The target is a RidA family protein from Agromyces tardus.

Target sequence: MGGQVPSPVGFPGDATVRRIADVTITIDTASVDEGGRFVHADDAVAQLCLALVRLEAELTARGLGLSDVVRMRVLAVDPNEAAELADLALERFQPIGAAPEIRCLHVGRMTSPGMLVALSADVTDTTLDREPDESDHEPKD

Starting nanobody, numbered sequentially along the chain: QVQLQESGGGLVQAGGSLRLSCAASGNIRLYDFLGWYRQAPGKEREFVAAISNKGSTNYADSVKGRFTISRDNAKNTVYLQMNSLKPEDTAVYYCASIVANYWGQGTQVTVSS

Predicted structure:
């Protein structure tokens, strides 16, 4: 009874547990050009804009779009700009009728001098439901 | 509301130049980062150039050195000077508020061989 392994009899839930496939991926973007160089130092709005452009480009390369973003974190070093940056990010989604959850998170520092904002987006990747050949295994249930 | 109106498109021979304009009206905050995208028939829309209200610019690699974006904040207008045009630059060019995802109606640029 006491110090036994906590594998008690009766995980009734495990016997009946339905698996739910998680097709969510995370895409992180920042204000970098096509060569990977940080640009727009000290300009938070420009950095946010380019990070959004790069997010959309990455989604497009995967056959996805901004409508597939379910959640986004706006990482910002200046808490006084946080609300405006989150509002600007949200306005990117309004014309397509999307409503991802958007939060702005304060961070103490970024990877490059003059970097003020970065994005982390959780995306439903519906292309993982495609079966290109027999070697892929679909999630059960 | 925000309105973006493009102008300056047209037909030009390869090697020629065009200047596109984008006049913006409405809330000035939404014009903090303006830019241009283009879409050729049957292709995905692609980024061309953008400029912040502080004058910081960014270009697609395919247009660097040939295109110049600029802005006149007093007129809320953004310009795209396109030099050394090539047939692959043929597309509908859209002005956009990059952050707010507001788009103009587009202006056709056609570059003949």
């Amino acid at each position: 009874m006491g110090g036994q392994v906590p594998s008690p009899v009766g995980f009734p839930g495990d016997a009946t547990v339905r698996r739910i496939a998680d097709v969510t991926i995370t895409i992180d973007t920042a204000s970098v050009d096509e060569g990977g160089r940080f640009v727009h130092a000290d300009d938070a709005v420009a950095q946010l804009c380019l990070a959004l452009v790069r997010l959309e480009a990455e989604l497009t390369a995967r056959g996805l779009g901004l409508s597939d973003v379910v959640r986004m974190r706006v990482l910002a070093v200046d808490p006084n700009e946080a609300a405006e940056l989150a509002d600007l990010a949200l306005e990117r989604f309004q014309p397509i009728g999307a409503a991802p959850e958007i939060r702005c998170l304060h961070v103490g520092r970024m990877t490059s001098p003059g970097m003020l904002v970065a994005l982390s987006a959780d995306v439903t990747d519906t292309t993982l439901d495609r079966e290109p050949d027999e070697s892929d295994h679909e999630p059960k249930d | 509301q925000v309105q973006l109106q493009e102008s300056g498109g047209g037909l030009v021979q390869a090697g020629g130049s065009l200047r596109l304009s984008c006049a913006a009206s409405g809330n000035i905050r939404l014009y903090d980062f303006l830019g241009w995208y283009r879409q050729a028939p049957g292709k995905e829309r692609e980024f061309v150039a953008a400029i912040s209200n502080k004058g910081s610019t960014n270009y697609a690699d395919s247009v660097k050195g040939r295109f110049t974006i600029s802005r006149d904040n007093a007129k809320n207008t953004v310009y795209l000077q396109m030099n050394s045009l090539k047939p692959e630059d043929t597309a509908v060019y859209y002005c956009a508020s990059i952050v707010a995802n507001y788009w103009g109606q587009g202006t056709q640029v056609t570059v003949s061989s």

All structures and outcomes below are computed predictions, and none has been confirmed by experiment.

## Design 1: Asp32→Leu

With Asp32→Leu, the binder may well bind the target more avidly than the starting nanobody, according to the model. In the binder's CDR1 loop, aspartate rests against target Val45; leucine keeps that contact and also reaches target Leu88. These nonpolar helix residues probably suit a hydrocarbon better than a carboxylate. The variant becomes the baseline, the best design so far, on which the next substitution is made.

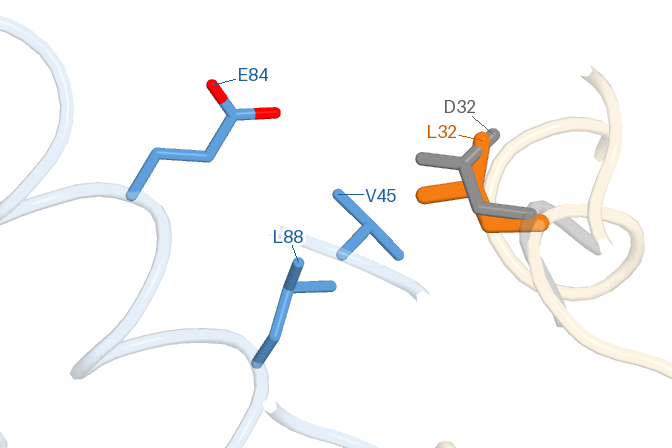
Asp32→Leu, with the old side chain in gray, the new one in orange, and target Val45, Glu84 and Leu88 in blue. In every panel, a dashed line is a polar contact in that particular model; the description keeps to bonds found in a majority of the models.

## Design 2: Ile28→Pro

Relative to the baseline, Ile28→Pro is predicted to bind better. Neither residue makes lasting contact with the target, so the contacts do not explain the gain. Proline restricts backbone rotation and may help CDR1 hold a suitable shape. The substitution is carried forward.

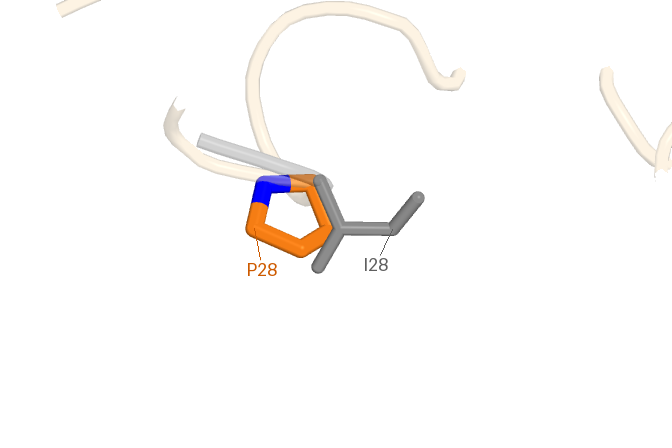
Ile28→Pro, with no target residue near enough to be drawn.

## Design 3: Phe33→Val

Within the binder, the Phe33→Val change scarcely alters its predicted affinity for the target. The CDR1 phenylalanine lies against target His40, Ala46 and Cys49, whereas valine touches Val45 and Cys49. Binder Asn58 also loses its hydrogen bond to target His40. The new packing may offset these losses, and the baseline retains Phe33.

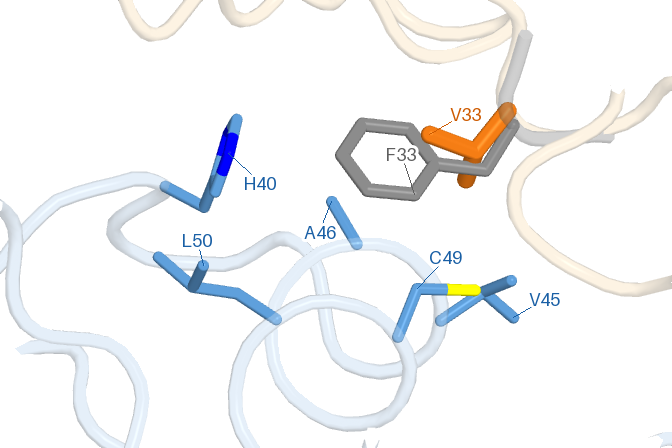
Phe33→Val beside target His40, Val45, Ala46, Cys49 and Leu50.

## Design 4: Ser52→Tyr

Ser52→Tyr greatly weakens predicted binding to the target. The CDR2 serine forms a hydrogen bond with target Asp43, but the tyrosine variant cannot be placed reliably. Tyrosine carries its hydroxyl beyond a bulky ring, probably too far out to reproduce that bond. Ser52 stays.

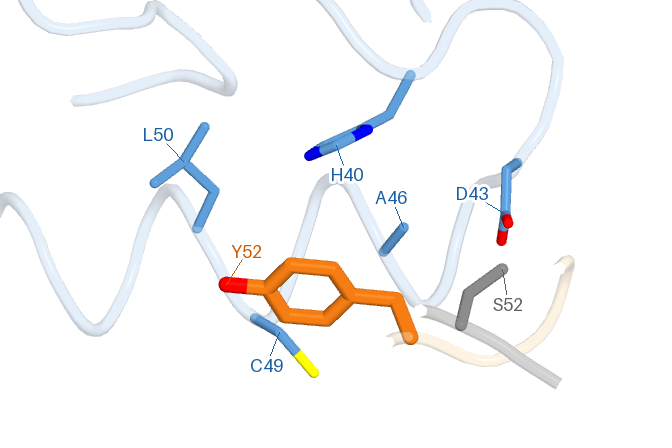
Ser52→Tyr with target His40, Asp43, Ala46, Cys49 and Leu50.

## Design 5: Val99→Arg

Per the model, Val99→Arg probably impairs recognition of the target. The CDR3 valine touches target Cys49 and Glu91 and makes a main-chain hydrogen bond with Arg92. Arginine touches target Cys49 and Leu88, hydrogen-bonds to the Leu88 backbone and forms a salt bridge with Glu91. However, binder positions 98 and 99 lose their bonds to target Arg92, and binder Leu30 leaves target Glu91. These losses appear to outweigh the new charge pair, and Val99 is retained.

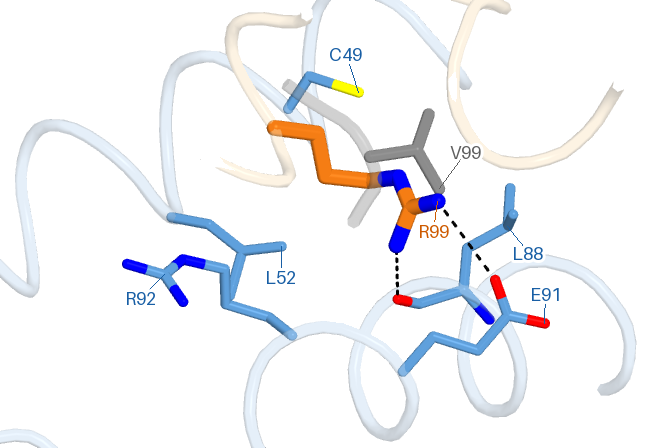
Val99→Arg among target Cys49, Leu52, Leu88, Glu91 and Arg92.

## Design 6: Arg29→Tyr

With Arg29→Tyr, the binder is expected to bind the target less avidly. The CDR1 arginine forms a salt bridge with target Asp87 and lies against Leu88. Tyrosine touches target Leu88 and Glu91 but lacks the positive charge that probably suits this acidic stretch. Binder Leu30, Asn58 and Ile98 also lose interactions with target Glu91, His40 and Arg92, respectively. The baseline keeps Arg29.

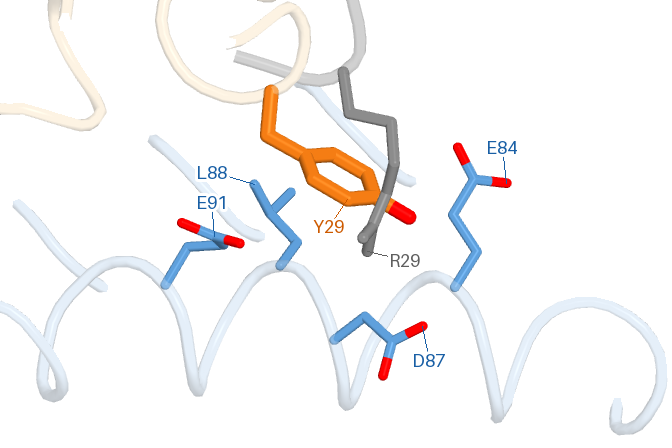
Arg29→Tyr near target Glu84, Asp87, Leu88 and Glu91.

## Design 7: Leu30→Ser

Compared with the baseline, Leu30→Ser probably binds worse in the model. Leucine leans on target Glu91, which the shorter serine does not steadily reach. The effect seems to spread from CDR1 to CDR3, where binder Val99 loses its contact with target Cys49 and its backbone bond to Arg92. The substitution is discarded.

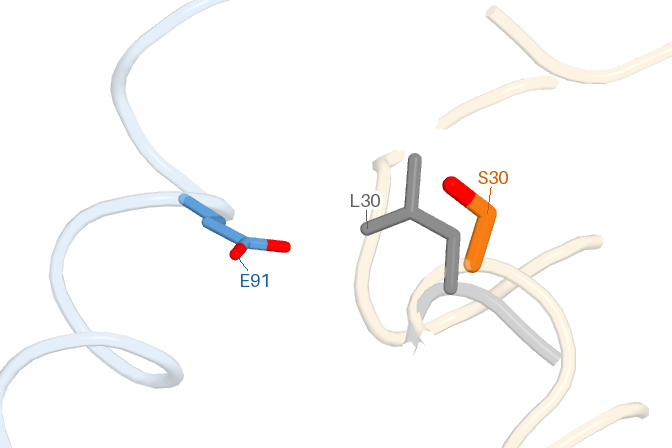
Leu30→Ser alongside target Glu91.

## Design 8: Ser52→Arg

The Ser52→Arg change sharply decreases the binder's computed affinity for the target. Serine hydrogen-bonds to target Asp43, whereas arginine yields no dependable bound structure, despite its complementary charge. Taken with the tyrosine result, this suggests that the position has little room for a large side chain. Ser52 again stays.

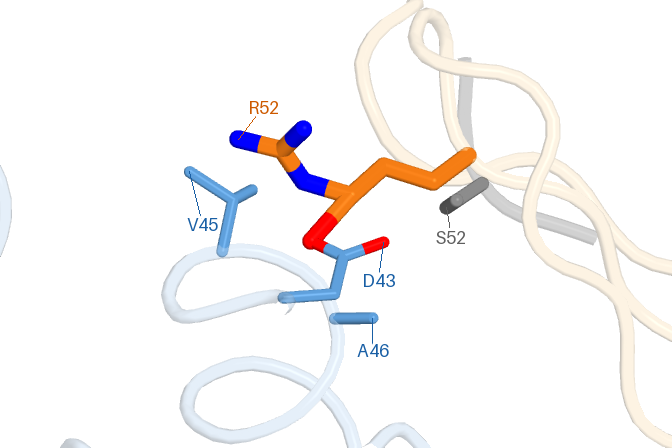
Ser52→Arg with target Asp43, Val45 and Ala46.

## Design 9: Leu30→Ile

Leu30→Ile weakens modelled binding to the target. Like serine, isoleucine fails to maintain leucine's contact with target Glu91. Binder Val99 also leaves that glutamate, although binder Ile98 gains contact with target Val53. Because leucine and isoleucine are isomers, shape and reach probably matter here beyond hydrophobicity alone. Leu30 is retained.

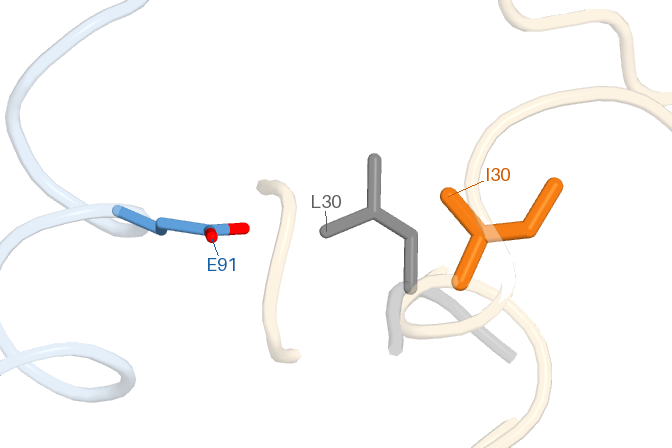
Leu30→Ile next to target Glu91.

## Design 10: Lys54→Phe

According to the model, Lys54→Phe probably impairs recognition of the target severely. The CDR2 lysine rests against target Asp43, while the variant's placement is too uncertain to assign contacts. A flexible, positive side chain plausibly suits the neighborhood of target Asp42 and Asp43 better than a nonpolar ring. The baseline is unchanged.

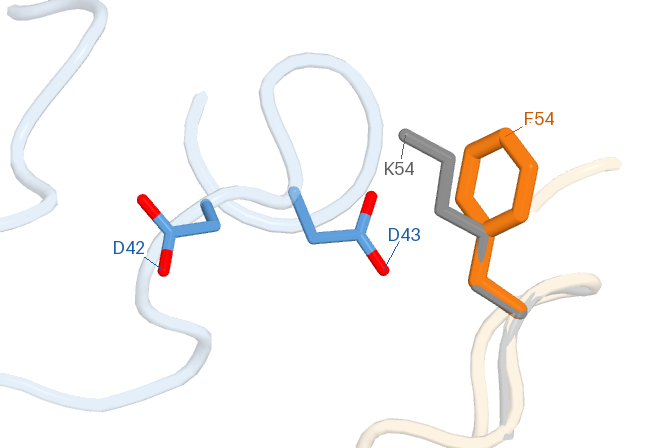
Lys54→Phe, laid onto the earlier design's pose, with target Asp42 and Asp43.

## Design 11: Ile98→Asp

With Ile98→Asp, the modelled binder may well bind the target much as before. The CDR3 isoleucine touches target Cys49 and hydrogen-bonds through its backbone to Arg92; aspartate instead touches target Val53. Binder Leu30 and Val99 lose packing contacts, and binder Asp61 approaches the like-charged target Asp33. These mostly unfavorable shifts do not explain the neutral outcome. The substitution is not adopted.

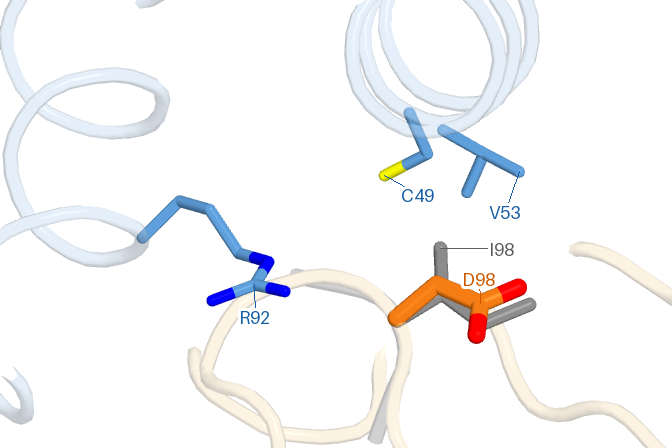
Ile98→Asp beside target Cys49, Val53 and Arg92.

## Design 12: Ile98→Arg

Relative to the baseline, Ile98→Arg is expected to bind better. Arginine keeps the backbone hydrogen bond to target Arg92 but gives up the contact with Cys49. Binder Ala100 now touches target Glu91, while binder Val99 and Asn101 lose interactions with target Arg92. This exchange offers no clear explanation, although added positive charge may suit a target that is acidic overall. Arg98 joins the baseline.

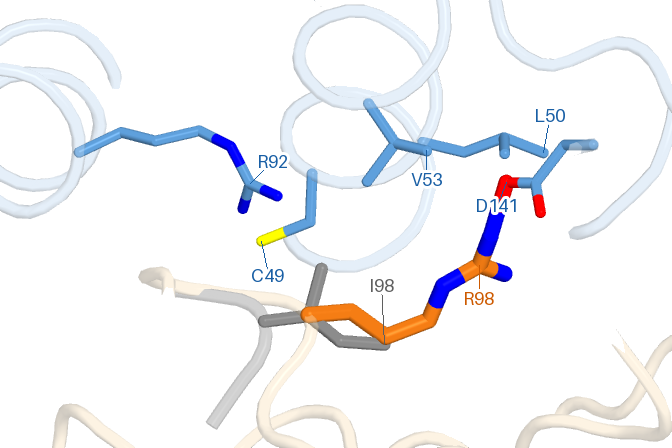
Ile98→Arg with target Cys49, Leu50, Val53, Arg92 and Asp141.

## Design 13: Phe33→Trp

Within the binder, the Phe33→Trp change greatly decreases predicted affinity for the target. Phenylalanine fits against target His40, Ala46 and Cys49, but with tryptophan the model finds no convincing complex. The larger indole ring may overfill the space. Phe33 remains.

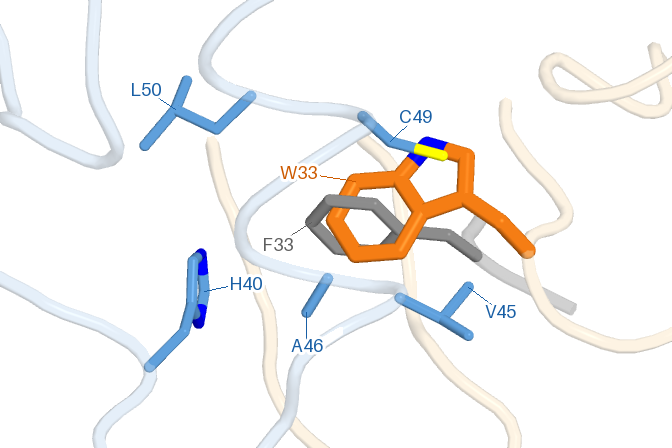
Phe33→Trp among target His40, Val45, Ala46, Cys49 and Leu50.

## Design 14: Phe33→Leu

Phe33→Leu severely weakens computed binding to the target. Leucine preserves the contacts with target Ala46 and Cys49 but not His40. Binder Ser56 loses its packing against target Asp43, binder Val99 and Ala100 leave target Glu91, and binder Arg98 nears the like-charged target Arg92. Loss of the ring alone is an incomplete explanation, since valine is tolerated in Design 3. The difference may lie in side-chain shape or in the baseline, which now contains Arg98. Phe33 is kept.

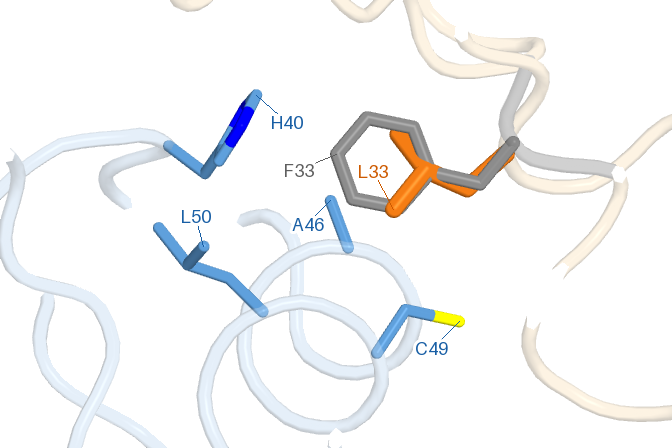
Phe33→Leu near target His40, Ala46, Cys49 and Leu50.

## Design 15: Asn58→Gln

Per the model, Asn58→Gln probably enhances recognition of the target. The CDR2 asparagine touches target Val39 and His40 and hydrogen-bonds to the latter. Glutamine gives up the packing, keeps the bond and adds another to target Asp141. Its extra methylene group probably lets the amide span both partners. The substitution is carried forward.

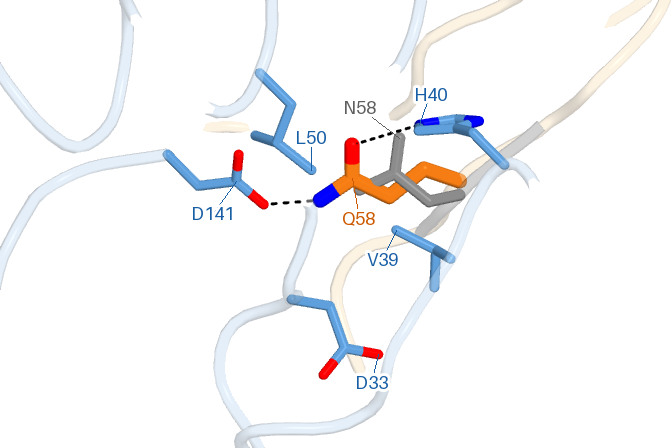
Asn58→Gln with target Asp33, Val39, His40, Leu50 and Asp141.

## The resulting binder

The best design overall is Design 15, which carries Ile28→Pro + Asp32→Leu + Asn58→Gln + Ile98→Arg. It is predicted to bind far better than the starting nanobody, and its interface is modelled with confidence.

Final sequence: QVQLQESGGGLVQAGGSLRLSCAASGNPRLYLFLGWYRQAPGKEREFVAAISNKGSTQYADSVKGRFTISRDNAKNTVYLQMNSLKPEDTAVYYCASRVANYWGQGTQVTVSS

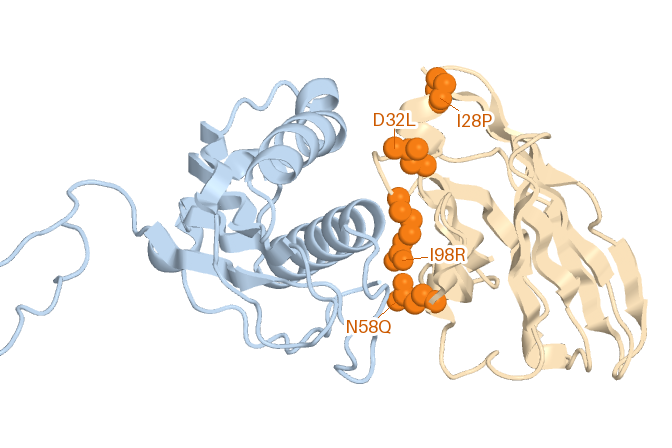
The final complex, with the target in pale blue, the binder in pale orange and the substituted side chains as orange spheres.

## What the target wants from a binder

Against the target's helices, the predictions favor well-fitted nonpolar side chains: binder Leu32 on target Val45 and Leu88, binder Phe33 on target Ala46 and Cys49, binder Val99 on target Cys49, Leu88 and Glu91, and binder Leu30 on target Glu91. Proline is favored at binder position 28, apparently through an indirect effect.

Around this patch, they favor positive and hydrogen-bonding groups. In the final model, binder Arg29 pairs with target Asp87 and Glu91, while the binder's small Ser52 and positive Lys54 meet target Asp43. Binder Gln58 links target His40 to the terminal Asp141. That aspartate also forms a salt bridge with binder Arg98, a contact not seen when the arginine is first introduced, and touches the binder's framework residues Tyr37 and Phe47.

The predictions argue most strongly against bulky residues at binder position 52, phenylalanine at 54, and tryptophan or leucine at 33. They also disfavor tyrosine at 29, serine or isoleucine at 30, and arginine at 99. Even against this acidic target, added positive charge appears to help only where the side chain fits.